Substitutions in a minibinder against an archaeal lipoate-protein ligase

The target is lipoate-protein ligase from a Desulfurococcaceae archaeon, possibly a single domain of it.

Target sequence: MSEALIICDEKKRVGGKIVKVCVKLRDDLVERVMISGDFFVDPAEKFEELLQELSCMRIRKDEVVTVVAELLKKKELEFSGVTTEDILEVLNKILQ

Starting binder sequence: QSFLEAIKEILKSEDPEKAFWAAVDVEQAIEIALSEVRKELEEEEEDEELEEEKKELEKLIEELEEIMLELELKIMREFRKKFKKKKKKKQ

Modelled complex:
Amino acid sequence: MSEALIICDEKKRVGGKIVKVCVKLRDDLVERVMISGDFFVDPAEKFEELLQELSCMRIRKDEVVTVVAELLKKKELEFSGVTTEDILEVLNKILQ
Amino acid sequence: QSFLEAIKEILKSEDPEKAFWAAVDVEQAIEIALSEVRKELEEEEEDEELEEEKKELEKLIEELEEIMLELELKIMREFRKKFKKKKKKKQ
Repeated sequence: MSEALIICDEKKRVGGKIVKVCVKLRDDLVERVMISGDFFVDPAEKFEELLQELSCMRIRKDEVVTVVAELLKKKELEFSGVTTEDILEVLNKILQ
Repeated sequence: QSFLEAIKEILKSEDPEKAFWAAVDVEQAIEIALSEVRKELEEEEEDEELEEEKKELEKLIEELEEIMLELELKIMREFRKKFKKKKKKKQ
């Protein structure tokens, strides 16, 4: 069994808002995606459910951006300070 | 022992964001150590001491990942509290 790597990156928006993303990757499988920052998201409970769902995954790295995008959409979250696109941009940059 | 001490320091931290990043670093270090133990087990047929070390490192990773999820939640909850405090001052 190969070593897992945890790779993190962030995006800082003009005006000081930050989104941080970490990915736990083993070979070509993403095992965990972690998201945090100084932004607002409503409903907070749905975002916390998303974080729990992202904490245990087995998704190919070439599919995970699409999967996370669909999960974000399904939760019907409203972000303030950052956008869904910001999160996905950082995730994609980690996996390149 | 040193991984356990690092995890104890993470649990004591009053800054959940700093604690989260420290936890990321510690987990990476444990993954590296675990990779080395697994490599030695492939080269040696049986070693009960190495098998026990592997299991302990795997358990530490599981514990640390639970801690990291709680820190993730705490970061977002604490930011939300700060926002509510600001709204009350404006009223």

Nothing here was measured: every structure and every effect on binding is a computational prediction.

Problem: The starting design is the first parent, meaning the best design so far. What does E17D+E27L+E65D do to it?

Solution: This step is predicted to be very harmful and is dropped. In the parent, binder E17 forms a salt bridge with target K20, while E27 and E65 both pair with target K24. All these bridges vanish and the binder sits differently. Aspartate shortens an acid's reach and leucine removes its charge, so lost pairing with the lysines is a plausible cause.

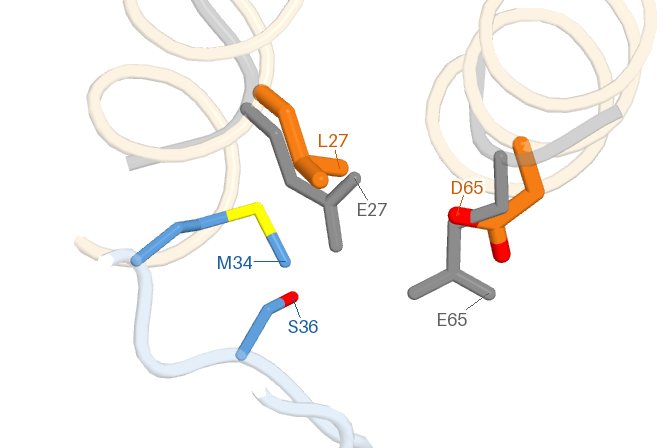
E27L and E65D near target M34 and S36, with the old binder laid onto the new pose; old side chains are gray, new ones orange and target residues blue. Each close-up shows one of several predicted models, with close polar atoms joined by dashes; the text follows the consensus of the predictions, so the two can differ.

Problem: How does the parent respond to E72L in its third helix?

Solution: The substitution is predicted to be harmful, so the parent stands. Binder E72 lies against target M34 and L51 and hydrogen-bonds to the backbone of I35. Leucine cannot make that bond, and it ends up against target I6 and C8 in a changed pose. The glutamate may help position this particular parent.

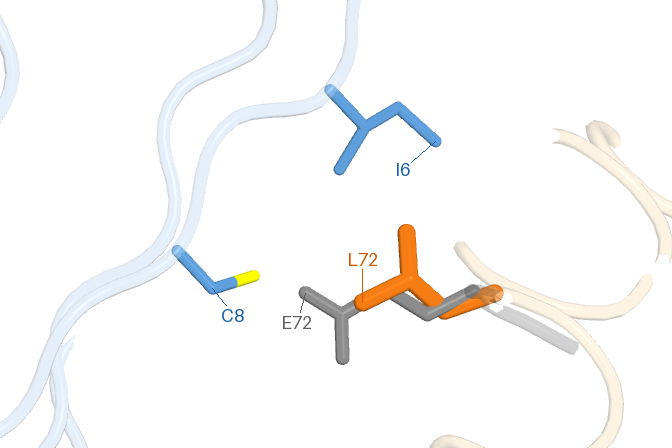
E72L with target I6 and C8, the old binder overlaid on the new pose.

Problem: What follows from M76I+F79I, also in the third helix?

Solution: The pair is predicted to be helpful and is carried forward. Binder M76 touched target S36, F39 and F47, whereas I76 rests on F47. At binder position 79, isoleucine keeps phenylalanine's contacts with target D38 and F40 but gives up F39. Compact hydrophobic side chains may fit here more easily, though the shrinking contacts do not explain the gain, and neither substitution can be credited alone.

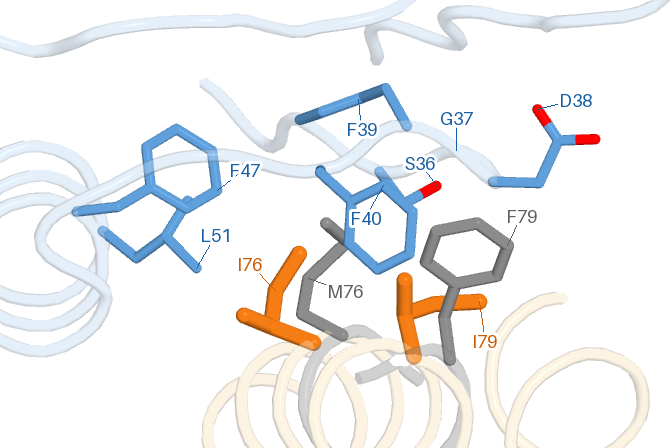
M76I and F79I among target S36, D38, F39, F40 and F47.

Problem: What happens with E31Q+I32V in the second helix?

Solution: Predicted to be very harmful, this pair is discarded. Binder E31 forms salt bridges with target K24 and R26. Neutral glutamine keeps only the contact with target A4, and nearby binder Q28 loses its hydrogen bond to that residue's backbone. Binder I32 only grazed target E3, making the lost charge the likelier cause.

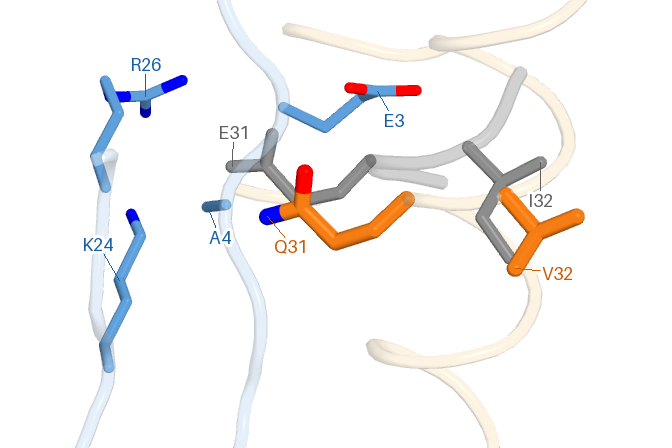
E31Q and I32V with target E3, A4, K24 and R26.

Problem: What does the polar substitution I79N do?

Solution: It is predicted to be helpful, and the variant becomes the parent. Binder I79 leaned on target D38 and F40. Asparagine lies against D38 and F39 and hydrogen-bonds to the backbone of G37 and F39. Its short amide probably suits the exposed backbone groups around this target loop, which a hydrocarbon cannot satisfy.

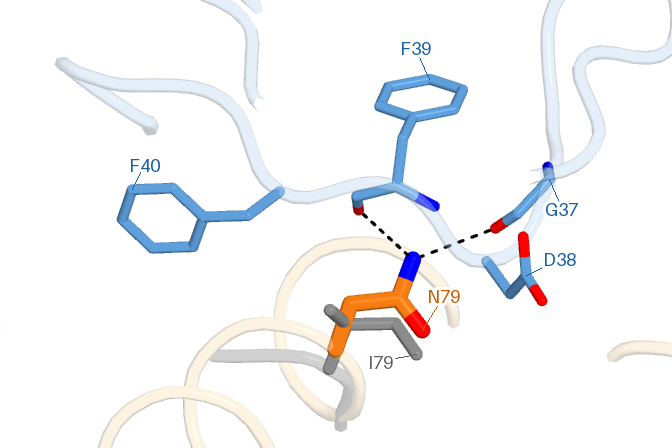
I79N beside target G37, D38, F39 and F40.

Problem: How does E17V+L69A fare?

Solution: The step is predicted to be strongly harmful and is set aside. Binder V17 cannot keep the salt bridge to target K20. Binder L69 covered L51 and Q52 on the target's helix, but alanine merely brushes R32, and binder L73 also loses target L51. Either the missing charge or the thinner packing could be responsible.

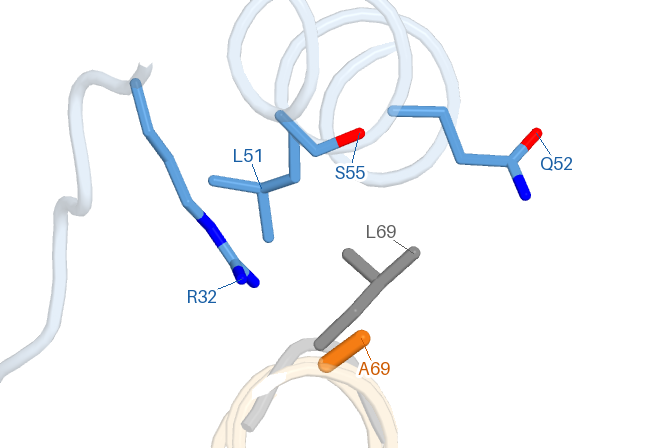
L69A with target R32, L51, Q52 and S55.

Problem: What is the effect of A6I in the binder's first helix?

Solution: It is predicted to be harmless, with no real gain, so the parent stays. Neither side chain has a lasting contact with the target, which probably explains the indifference.

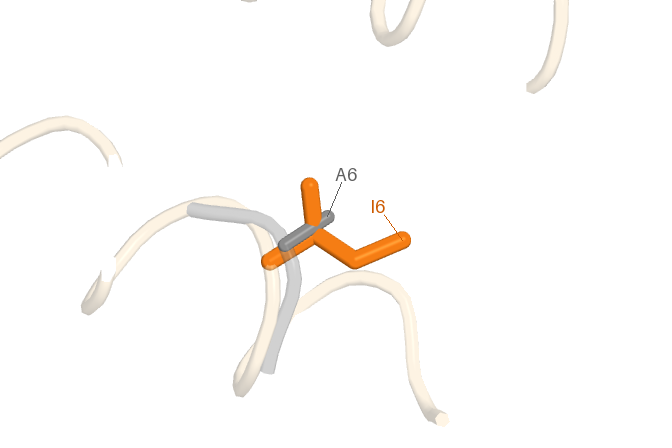
A6I, with no target residue near enough to draw.

Problem: What comes of R38A+R77F+K90E?

Solution: Together they are predicted to be harmful and are not kept. Binder A38 still touches target M1 and removes a positive charge from beside target R26, which ought to be favorable. However, binder F77 forfeits arginine's salt bridge with target E48, and binder position 90 makes no lasting contact either way. The broken bridge is the most visible suspect.

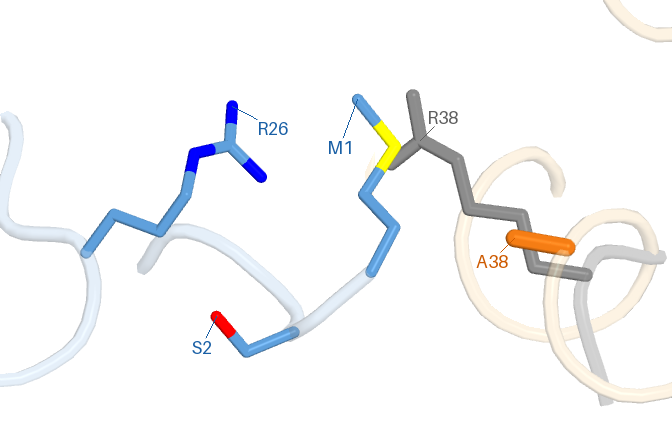
R38A near target M1, S2 and R26.

Problem: Where does E31D+I32V+I61A lead?

Solution: This combination is predicted to be very harmful and is dropped. Binder D31 retains its charge yet loses the bridges to target K24 and R26, while binder positions 32 and 61 had only glancing contacts. Alongside E31Q, this suggests that position 31 needs both glutamate's charge and its length, although both variants also carry I32V.

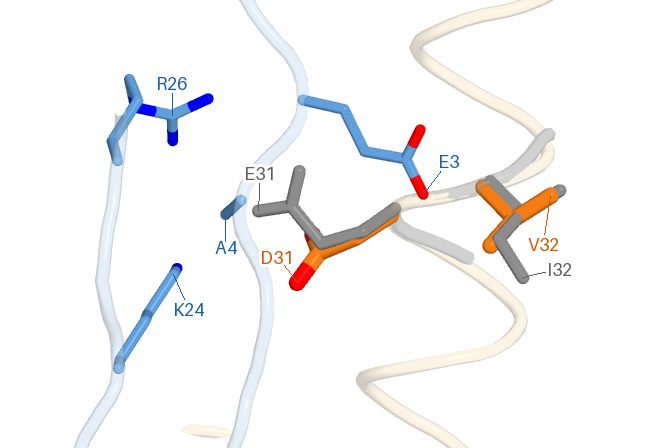
E31D and I32V with target E3, A4, K24 and R26.

Problem: What does I32H+N79V do to the parent?

Solution: A strongly harmful effect is predicted, and the parent stands. The binder takes another pose, with its H32 hydrogen-bonding to target E48 and its V79 out of contact. Valine cannot reproduce asparagine's bonds to the target backbone, but earlier parents held their pose with hydrophobic residues there, so histidine may share the blame.

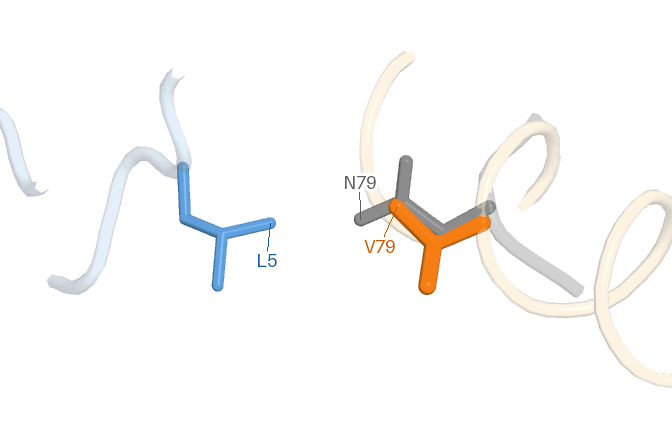
N79V near target L5, the old binder overlaid on the new pose.

Problem: How does the binder take V24Y+L69E+Q91Y?

Solution: The trio is predicted to be very harmful and is discarded. No reliable placement emerges, so new contacts cannot be read. In the parent, binder V24 sits on target I6, and L69 on target L51 and Q52, while Q91 is free. Tyrosine may crowd the first site, and glutamate may put a charge against the target's leucine.

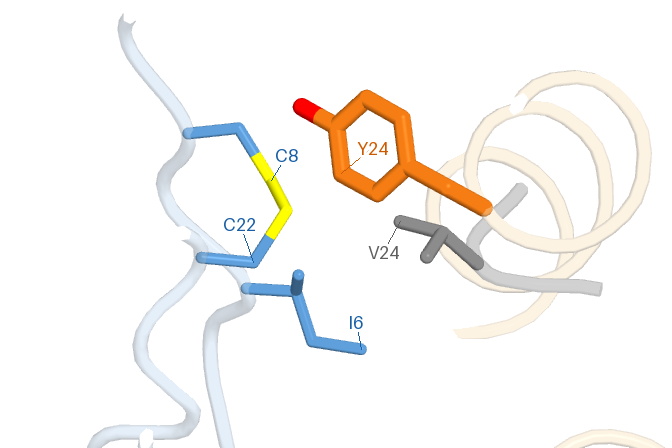
V24Y with target I6, C8 and C22.

Problem: What about I76P in the third helix?

Solution: Proline here is predicted to be severely harmful and is not kept. In this parent, binder I76 nestles against target F39 and F47, whereas P76 loses contact and the pose changes. Proline lacks the backbone hydrogen that a helix uses, so it probably distorts the helix besides removing the packing.

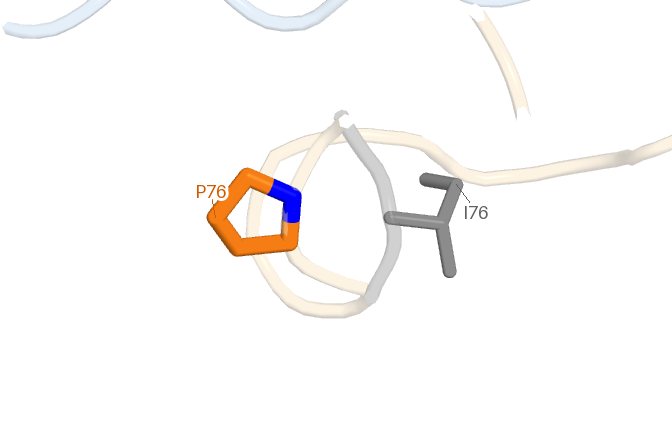
I76P, the old binder overlaid on the new pose, with no target residue in range.

Problem: What results from E27V+Q91Y?

Solution: The pair is predicted to be very harmful, leaving the parent in place. Binder V27 still touches target I6 but lacks glutamate's salt bridge to target K24. Since binder position 91 stays clear of the target, the lost charge pair is the likelier explanation.

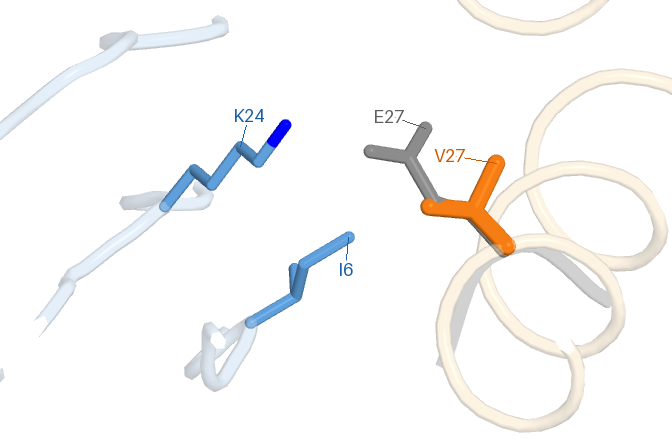
E27V with target I6 and K24.

Problem: What does Q91N do on its own?

Solution: It is predicted to be harmless but no improvement, so it is left out. The binder's last residue makes no steady contact as either amide, and shortening it seems to matter little.

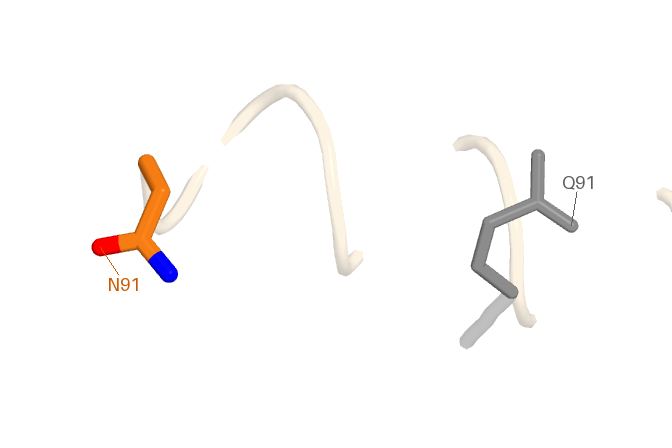
Q91N, the old binder overlaid on the new pose, with no target residue in range.

Problem: How does E65K+L69A turn out?

Solution: This step is predicted to be strongly harmful and is dropped. The variant has no dependable pose. In the parent, binder E65 pairs with target K24 and makes a backbone hydrogen bond with target R32. Lysine would bring positive charge to these positive neighbors, while alanine would strip away binder L69's cover of target L51 and Q52. Both may contribute.

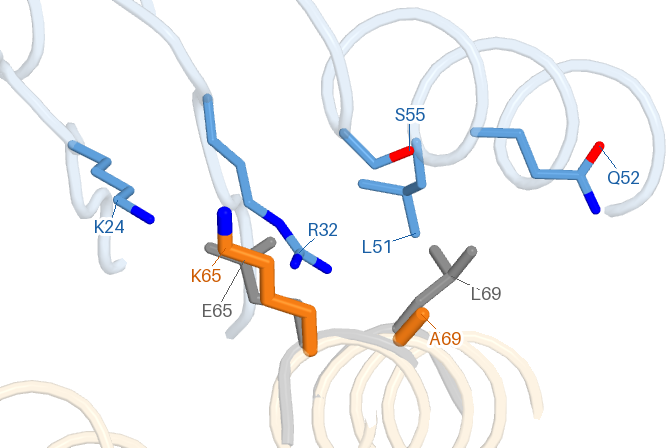
E65K and L69A, laid onto the parent's pose, with target K24, R32, L51, Q52 and S55.

Problem: What is the effect of W21L+R38I+F83L?

Solution: The set is predicted to be harmless, and without a gain the parent stays. Binder W21 spanned target C8, K20 and C22, while leucine reaches only K20. Binder I38 just grazes target M1 but removes the like charge near R26, and binder L83 still meets target F40. The large rings appear dispensable, though losses and gains could be cancelling.

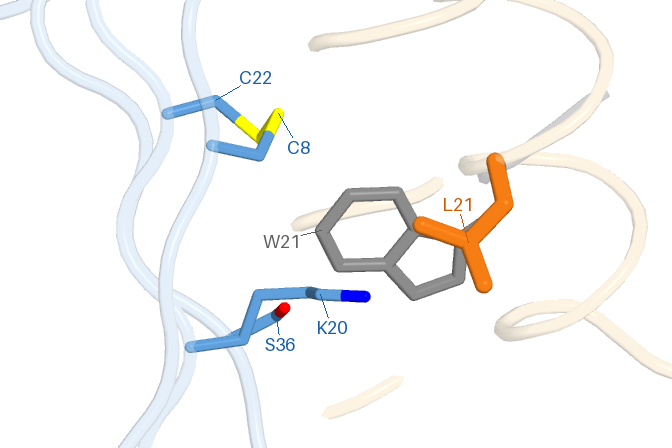
W21L with target C8, K20, C22 and S36.

Problem: What happens with the aromatic set F20Y+E27W+I76W?

Solution: It is predicted to be very harmful and is set aside. Binder Y20 loosens phenylalanine's hold on target M34, and W27 touches target I6 and K24 without the salt bridge. Binder W76 adds target V41 to F39 and F47, but N79 loses its bond to the backbone of F39. Extra bulk apparently fails to repay the lost interactions.

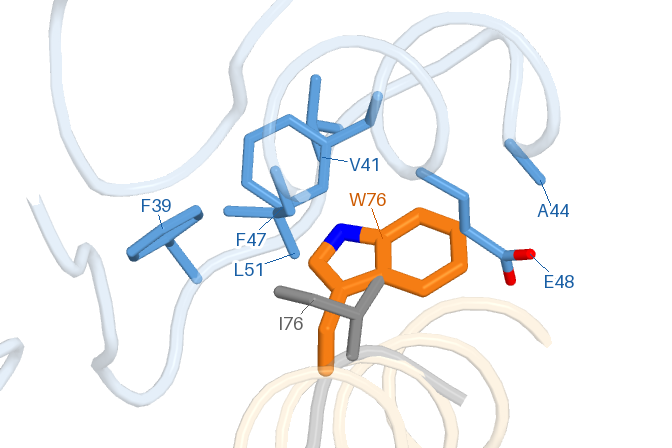
I76W among target F39, V41, F47 and L51.

Problem: What does R80V change?

Solution: This substitution is predicted to be harmless, with no advantage, and is not adopted. Binder R80 lay against target F40 and A44 and paired with D42, whereas valine only skims F40, V41 and A44. That salt bridge seems expendable, perhaps because water competes for it.

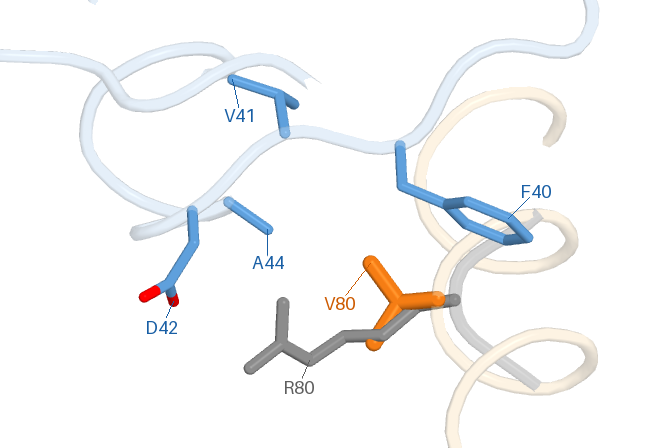
R80V with target F40, V41, D42 and A44.

Problem: How does E17Q+W21E+E72L fare?

Solution: The combination is predicted to be helpful and is kept. Binder Q17 trades the bridge with target K20 for hydrogen bonds to S36 and the backbone of G37. Binder E21 takes over that bridge, giving up tryptophan's contacts with target C8 and C22, and binder F20 now reaches C22. Binder L72 retains target M34 but loses L51, the bond to I35 and a bridge to R32, which now pairs with binder E65. E72L alone was predicted to be harmful in the starting design, so its effect may depend on its surroundings, or its companions may outweigh it.

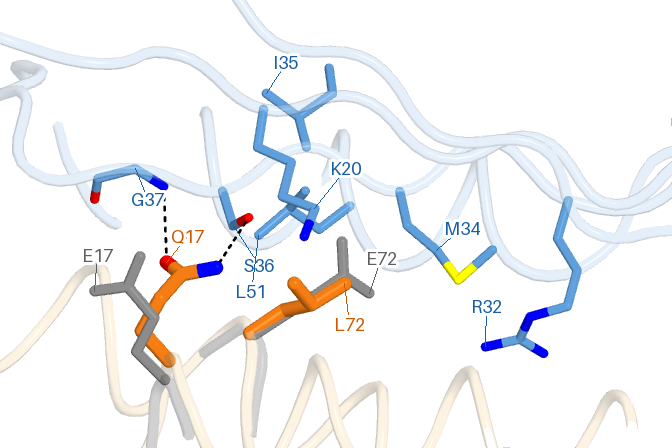
E17Q and E72L with target K20, R32, M34, I35, S36, G37 and L51.

This variant is the best overall. It differs from the start by E17Q+W21E+E72L+M76I+F79N, has a confidently modelled interface, and is predicted to be a large improvement.

Final binder sequence: QSFLEAIKEILKSEDPQKAFEAAVDVEQAIEIALSEVRKELEEEEEDEELEEEKKELEKLIEELEEIMLELLLKIIRENRKKFKKKKKKKQ

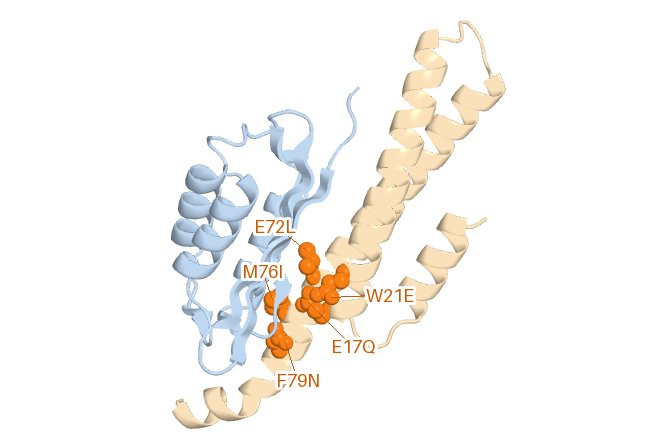
The final complex, with the target pale blue, the binder pale orange and the changed side chains as orange spheres.

The predictions favor a binder that meets the target's basic residues with glutamates: binder positions 27, 31 and 65 around target K24, R26 and R32, and position 21 or 17 for target K20. They also favor moderate hydrophobic packing, with binder F20 on target M34, V24 on I6, L69 on L51, and I76 on F39 and F47. Most of these preferences are inferred from combined substitutions. The clearest isolated gain is asparagine at binder position 79, bonding to the target backbone at G37 and F39, and the amide of binder Q17 reaches the same region.

The predictions argue against shortening, neutralizing or reversing the glutamates around target K24, shrinking or charging binder L69, and placing proline at position 76. Added aromatic bulk and the removal of binder R77, the partner of target E48, also call for caution. Binder positions 6, 80 and 91 tolerate the single substitutions tried there.